# Side-chain changes in a minibinder against Cas2

The target was the bacterial CRISPR-associated endoribonuclease Cas2.

Target sequence: MAEKHWHLITYDVRDPKRLRKVARALEGYGTRIQYSVFRCRLDPRAMEKLHWELNKLMEAEDDLLVIPLCPGCAAKVPTHSSGDQSDWGQPPPTFQIL

Starting binder sequence: SAEARERMRPAYYAVGLVFLDLSPEPGAEESLLRAFERAPLSTSNRRLFLEAAQEAARRRAKSEEEKRRMKAALERLKARMGDPELAGFEFNLN

In silico complex, binder last:
């Protein structure tokens, strides 16, 4: 029985149309928490499928970072159930929440 | 472009905070290090991440002990990235 794990996924897509398609695909798997950052709770099969979908949308010039979070680490990430969000720390002086 | 790159800085700052908060846990740190080792990231975005994570460490560290820990974690991250163009990148948490 495959267990679901949290993943942080961040991307830098150079083309605006591709950027929208990548973001839309990610919205089917998880929730945006910051500009170009999503958190997704996925089992290995779902993560593999998402990776395949993103690869079809992205080009060699685009960047992708997928960070699987261990179960103990997941306790530090906000859950979907209440809209509560853990404090990720204070924003930096140049940081803007969009 | 420089403008597009600046838009990624807040994203990398957020991920940097996650890395710094989790790095005291060796299993968690290894998972994160492996993700950066394998990621298709450009040198410019690797550098931007190191800059953003450095700023996150500056704001998060409350003691000299925490500064040393966070700097060591960032050094391990830089080393795992394995980017020869970034070997000379130096962290300053002051």
């Amino acid at each position: 029985m495959a267990e679901k794990h949290w993943h942080l996924i961040t991307y830098d897509v150079r083309d605006p149309k591709r950027l929208r398609k990548v973001a839309r695909a990610l919205e089917g798997y998880g929730t945006r928490i910051q500009y170009s950052v999503f958190r997704c709770r996925l089992d290995p099969r779902a993560m593999e499928k998402l990776h395949w979908e993103l690869n079809k949308l992205m080009e060699a010039e685009d960047d992708l970072l997928v960070i699987p979070l261990c179960p103990g680490c997941a306790a530090k990430v906000p859950t979907h159930s209440s809209g509560d969000q853990s404090d990720w720390g204070q924003p930096p002086p140049t940081f803007q929440i969009l | 472009s420089a403008e597009a790159r600046e838009r990624m800085r807040p994203a990398y700052y957020a991920v940097g905070l996650v890395f710094l908060d989790l790095s005291p846990e060796p299993g968690a740190e290894e998972s994160l290090l492996r993700a950066f080792e394998r990621a298709p990231l450009s040198t410019s975005n690797r550098r931007l991440f190191l800059e953003a994570a450095q700023e996150a460490a500056r704001r998060r560290a409350k003691s000299e002990e925490e500064k040393r820990r966070m700097k060591a974690a960032l050094e391990r991250l830089k080393a795992r990235m394995g980017d020869p163009e970034l070997a000379g990148f130096e962290f300053n948490l002051n």

All structures and binding effects described here were predicted by computation, and none was measured.

## The binder's helices and the loop before helix 3

The first mutant carried R60V in binder helix 3, where R60 had no lasting contact with the target. In silico, the change lowered affinity sharply relative to the starting design, which remained the parent. No reliable bound arrangement emerged, and the contacts did not explain why. Valine suits helices less well than arginine, so the binder's own fold may have suffered.

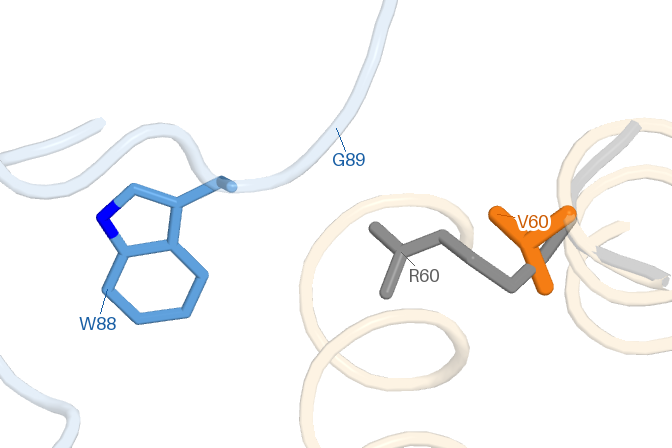
R60V overlaid on the parent's pose, with the old side chain gray, the new one orange and target residues W88 and G89 blue. Each close-up shows one of several predicted models, with close polar atoms joined by dashes; the text follows the consensus of the predictions, so the two can differ.

In R9H/L17F/A39L, two changes fell in helix 1, where R9 grazed target T94 and L17 grazed target W88. The third replaced A39, a loop residue resting on target L65. For this mutant, predicted affinity declined steeply. The complex could not be modelled with confidence, and the loss could not be assigned to any one change.

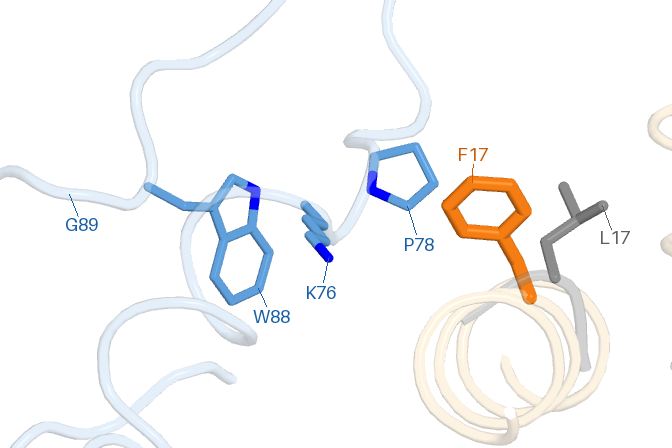
L17F, shown with target residues K76, P78, W88 and G89.

N45Q lengthened a helix 3 side chain that hydrogen-bonded to target D12 and D63 and also lay against the latter. When this change was made, computed binding went down a long way, and no dependable pose was found. Glutamine keeps the amide but adds a methylene group, which suggested that the two aspartates needed a donor at a particular distance.

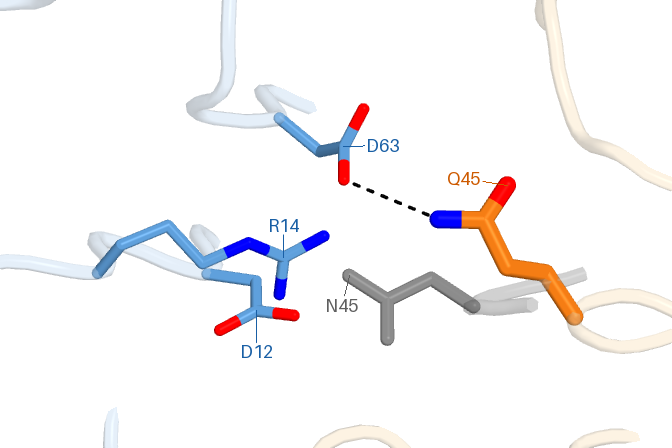
N45Q, shown with target residues D12, R14 and D63.

## The target surface from L65 to K76

L22M altered a helix 1 leucine that lay against target C73 and K76. Applied to the parent, it favored binding in the model, and the mutant became the new parent. M22 touched target L69, C70 and C73, while binder L17 settled onto target W88 and binder S31 lost its hydrogen bond to the backbone of target P68. The flexible, unbranched methionine probably followed this surface more closely than leucine could.

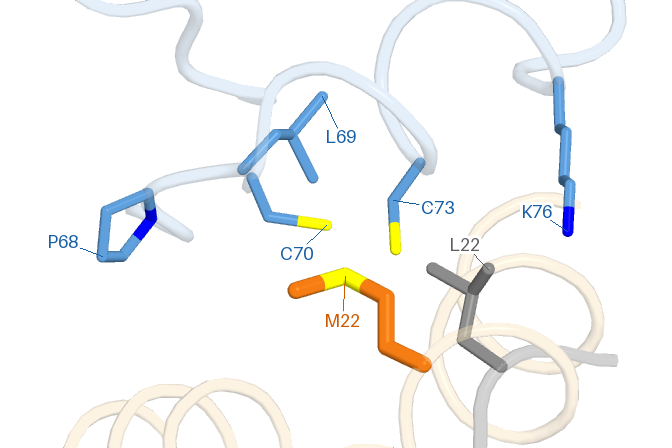
L22M, shown with target residues P68, L69, C70, C73 and K76.

F36V removed a helix 2 aromatic ring that contacted target L65 and I67. The predicted result was greatly improved binding, and F36V joined L22M in the parent. V36 itself only brushed target L65, but binder M22 gained contact with target I67, as did binder N45 with target D63. Binder P40 also formed a backbone-to-backbone hydrogen bond with target L64. The ring may have acted as a spacer, so that removing it let the neighboring loop close onto the target's strand.

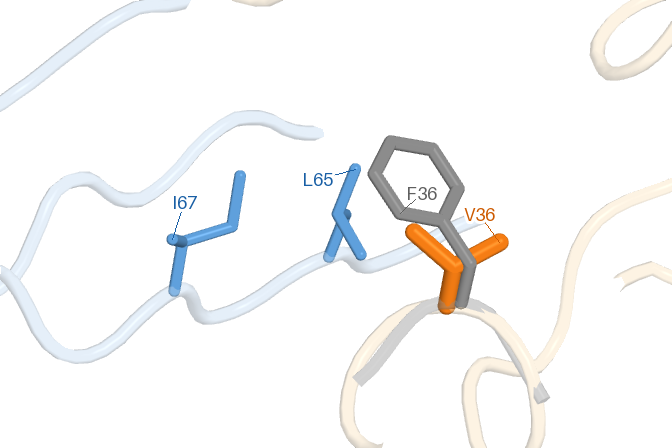
F36V, shown with target residues L65 and I67.

D21N/L41P/R59K changed three regions of the binder. D21 in helix 1 touched target K76, L41 in the loop touched target D63, and R59 in helix 3 had no steady partner. In silico, the combination lowered affinity severely and left no credible pose. Loss of charge at position 21 or proline's restriction of the loop might have contributed, but the effects were not separated.

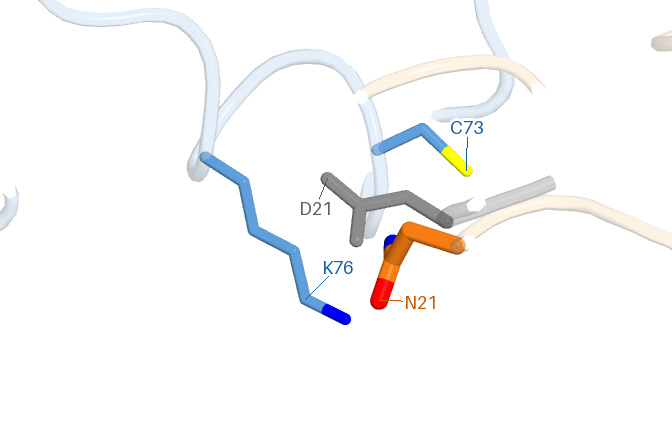
D21N overlaid on the parent's pose, with target residues C73 and K76.

D21H replaced only the aspartate that lay against target K76. For this mutant, predicted affinity declined sharply, and the binder could not be placed reliably. A small, negatively charged side chain complements lysine, and the bulkier, mostly neutral histidine probably gave up that match.

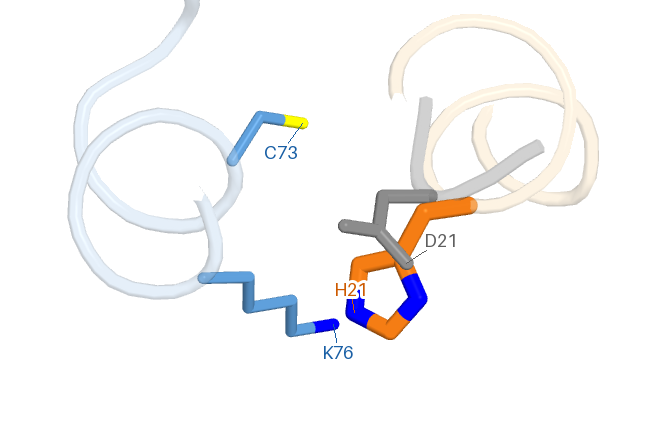
D21H, shown with target residues C73 and K76.

A39V added two methyl groups to the loop alanine resting on target L65. With this change, computed binding fell far below the parent's, and no trustworthy complex emerged. Position 39 adjoined the backbone hydrogen bond made by binder P40, so there may have been too little room for a branched side chain.

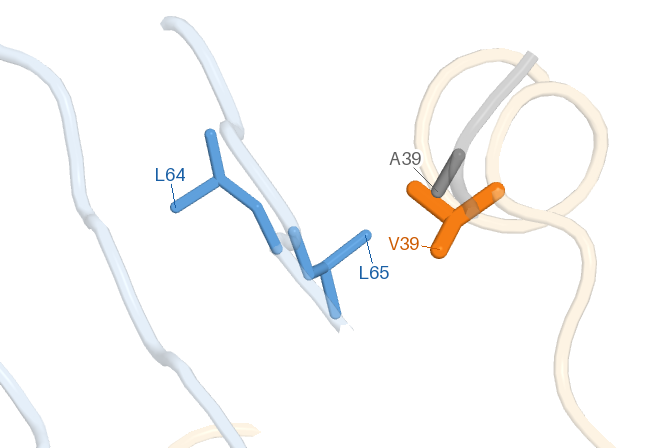
A39V, shown with target residues L64 and L65.

## The contact faces of helices 1 and 2

Y13T replaced a helix 1 tyrosine that leaned on target P92. Applied to the parent, it was roughly neutral for predicted binding and was not kept. T13 had no consistent target contact, and the binder shifted, bringing its F49 onto target L65 while its M8 left target Y11. Either the tyrosine contact mattered little or the shift compensated for it.

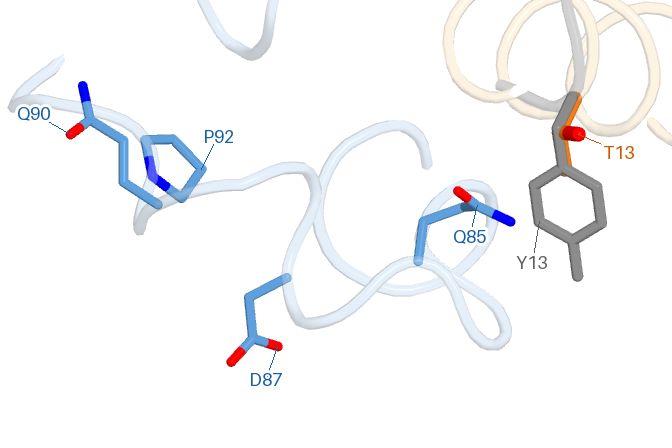
Y13T, shown with target residues Q85, D87, Q90 and P92.

M8N/V15M/R59H altered two contacts in helix 1, where M8 lay across target Y11, D12 and S36 and V15 touched target T10. It also replaced the unengaged R59 in helix 3. The modelled outcome was much poorer binding. N8 hydrogen-bonded to target D12, M15 reached target L8, T10 and I67, and H59 touched target Q90 and hydrogen-bonded to its backbone. Binder F49 gained target L65, while binder M22 lost target I67. The new contacts may not have repaid the loss of M8's broad packing, although no change was tested alone.

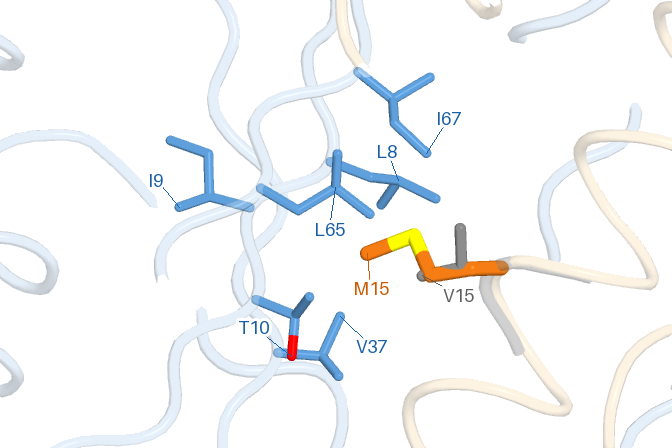
V15M, shown with target residues including L8, T10, V37 and I67.

V36I added one carbon to the helix 2 valine that lightly touched target L65. In silico, it lowered affinity, and the parent kept valine. I36 packed more fully against target L65, and binder V15 gained target I67. Since valine outperformed both isoleucine and phenylalanine, small size seemed to matter more here than direct contact.

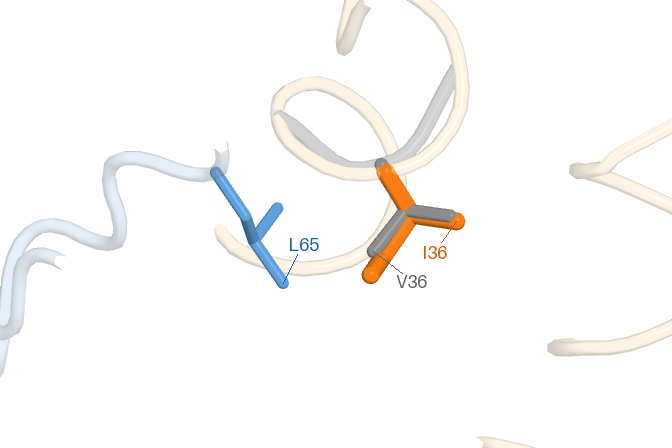
V36I, shown with target residue L65.

## Around target W88, K76 and D63

L17Y/D21W/S42V placed aromatic residues in helix 1, where L17 contacted target D87 and W88 and D21 contacted target K76. It also replaced loop residue S42, which hydrogen-bonded to target D63 through both backbone and side chain. For this mutant, predicted affinity declined drastically, with no convincing bound structure. Losing D21 was a plausible cause, given the result for D21H, but either of the other changes could have contributed.

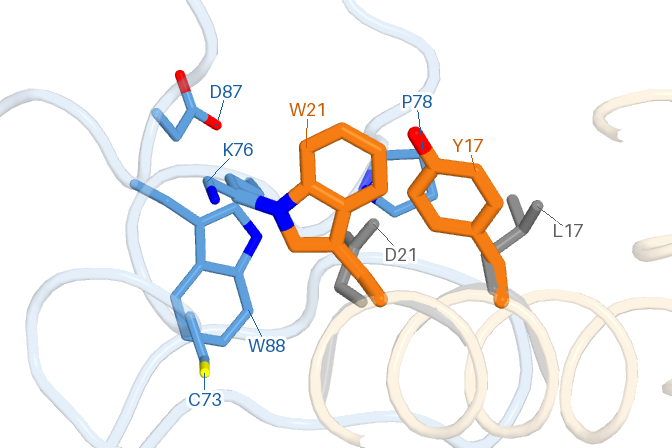
L17Y and D21W, shown with target residues C73, K76, P78, D87 and W88.

S42K put a long, positive side chain in place of the serine bonded to target D63. When this change was made, computed binding stayed about level, and the parent retained serine. K42 preserved the backbone hydrogen bond and formed a salt bridge with target D63. It also lay against target E61 and D63 and hydrogen-bonded to the backbones of target A60 and D62. The cost of desolvating and immobilizing a lysine may have cancelled these gains.

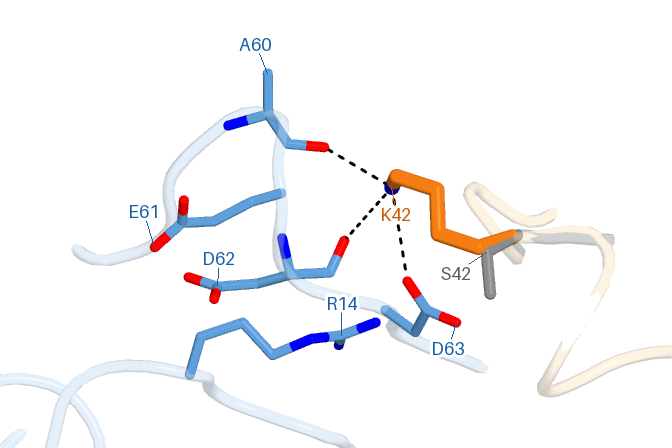
S42K, shown with target residues R14, A60, E61, D62 and D63.

## Around target Q34, I67 and C70

A14L/A28H/L32F enlarged three side chains. A14 in helix 1 touched target W88, while A28 and L32 in helix 2 touched target C70 and I67, respectively. Applied to the parent, the set favored predicted binding, and all three changes were carried forward. H28 and F32 kept the same partners, whereas L14 met target Q34, H80 and S81. Binder L17 gained target H80, and binder D21 hydrogen-bonded to that histidine and touched target C73. Binder V18 lost target L8, and binder M22 lost target I67. Fuller packing around target H80 may have helped, but the credit belonged to the set as a whole.

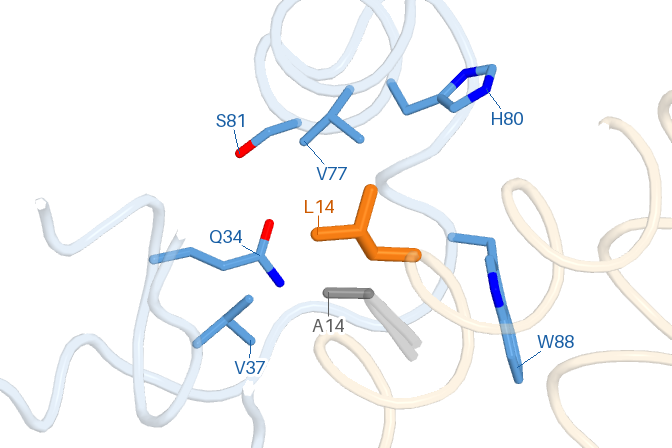
A14L, shown with target residues including Q34, H80, S81 and W88.

A11Y introduced a ring in helix 1, where alanine only skimmed target T10, Q34, Y35 and V37. The predicted result was far poorer binding. Binder Y11 pressed against target Q34, Y35, S36 and V37, and binder F49 gained target L65. However, target Q34 lost both its hydrogen bond with the backbone of binder P10 and its contact with binder L14, and binder M8 left target S36. The ring probably displaced its neighbors from an already close fit.

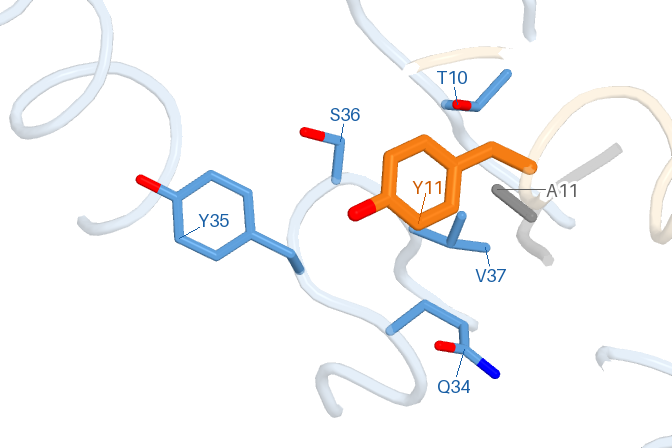
A11Y, shown with target residues T10, Q34, Y35, S36 and V37.

## The target's aspartate pair and adjoining strand

N45K placed a positive charge in helix 3, where asparagine hydrogen-bonded to target D12 and D63. In silico, it lowered affinity and was not retained. K45 formed salt bridges with both aspartates, and binder M22 gained target L69. Binder R7 paired with target D12 but came near the like charge of target R14. In the loop, A39 lost target L65, and P40 lost its packing and backbone hydrogen bond with target L64. As with glutamine, a longer side chain seemed to disturb the local fit, here despite complementary charge.

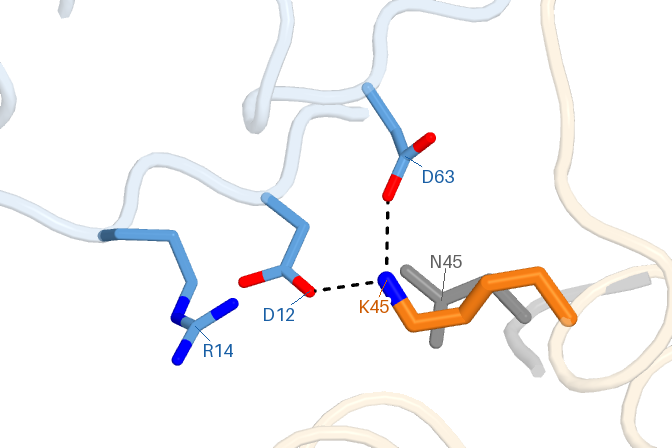
N45K, shown with target residues D12, R14 and D63.

Y13F/A39I/P40V changed helix 1 and the loop. Y13 touched target Q85 and W88, A39 rested on target L65, and P40 held target L64 through packing and a backbone hydrogen bond. For this mutant, predicted affinity declined greatly. The binder adopted a different pose, with F13 on target W88, I39 on target L65 and V40 lacking a steady partner. Disruption of the loop would agree with the result for A39V, although the three changes were not separated.

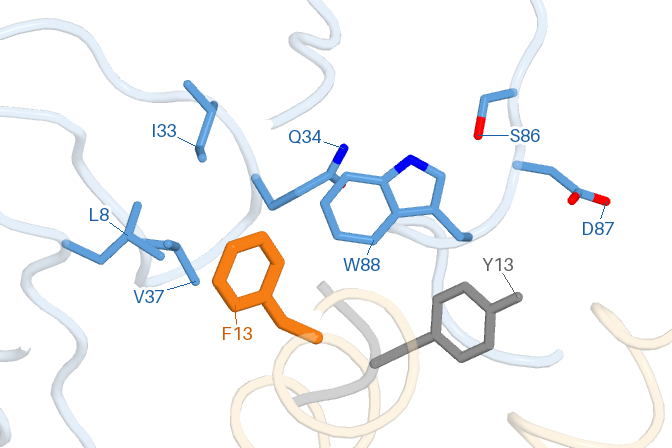
Y13F, shown with target residues including Q34, S86, D87 and W88.

## The whole interface

The best design of the series carried A14L/L22M/A28H/L32F/F36V and was predicted, with a confidently modelled interface, to bind far better than the starting design.

Final binder sequence: SAEARERMRPAYYLVGLVFLDMSPEPGHEESFLRAVERAPLSTSNRRLFLEAAQEAARRRAKSEEEKRRMKAALERLKARMGDPELAGFEFNLN

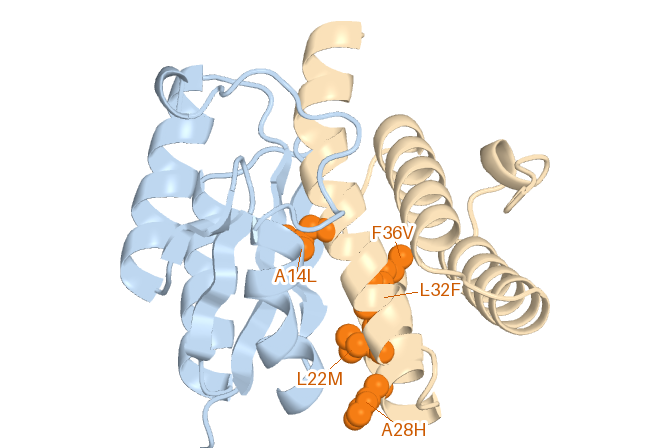
The final complex, with the target pale blue, the binder pale orange and the side chains that differ from the start as orange spheres.

The predictions favored a binder whose loop lay close against target D63, L64 and L65. That fit went with alanine at binder position 39, a backbone hydrogen bond from P40 and a compact valine at position 36. The preferred polar side chains were short: asparagine at binder position 45 for target D12 and D63, and aspartate at 21, which in the final model formed a salt bridge with target K76 and a hydrogen bond with target H80.

For packing, the predictions favored methionine at binder position 22, beside target C73, and L14, H28 and F32 as a group. Binder M8 covered target Y11, D12 and S36, although its contribution was never isolated. Binder positions 13 and 42 were more forgiving, accepting threonine and lysine, respectively, with little predicted effect.

The changes to avoid, by these predictions, were added bulk at binder positions 11, 36 and 39, a longer side chain at 45, loss of the aspartate at 21, and valine at 60. A larger side chain often made more contacts of its own without improving modelled binding, so each change was best judged by what happened to the contacts around it as well.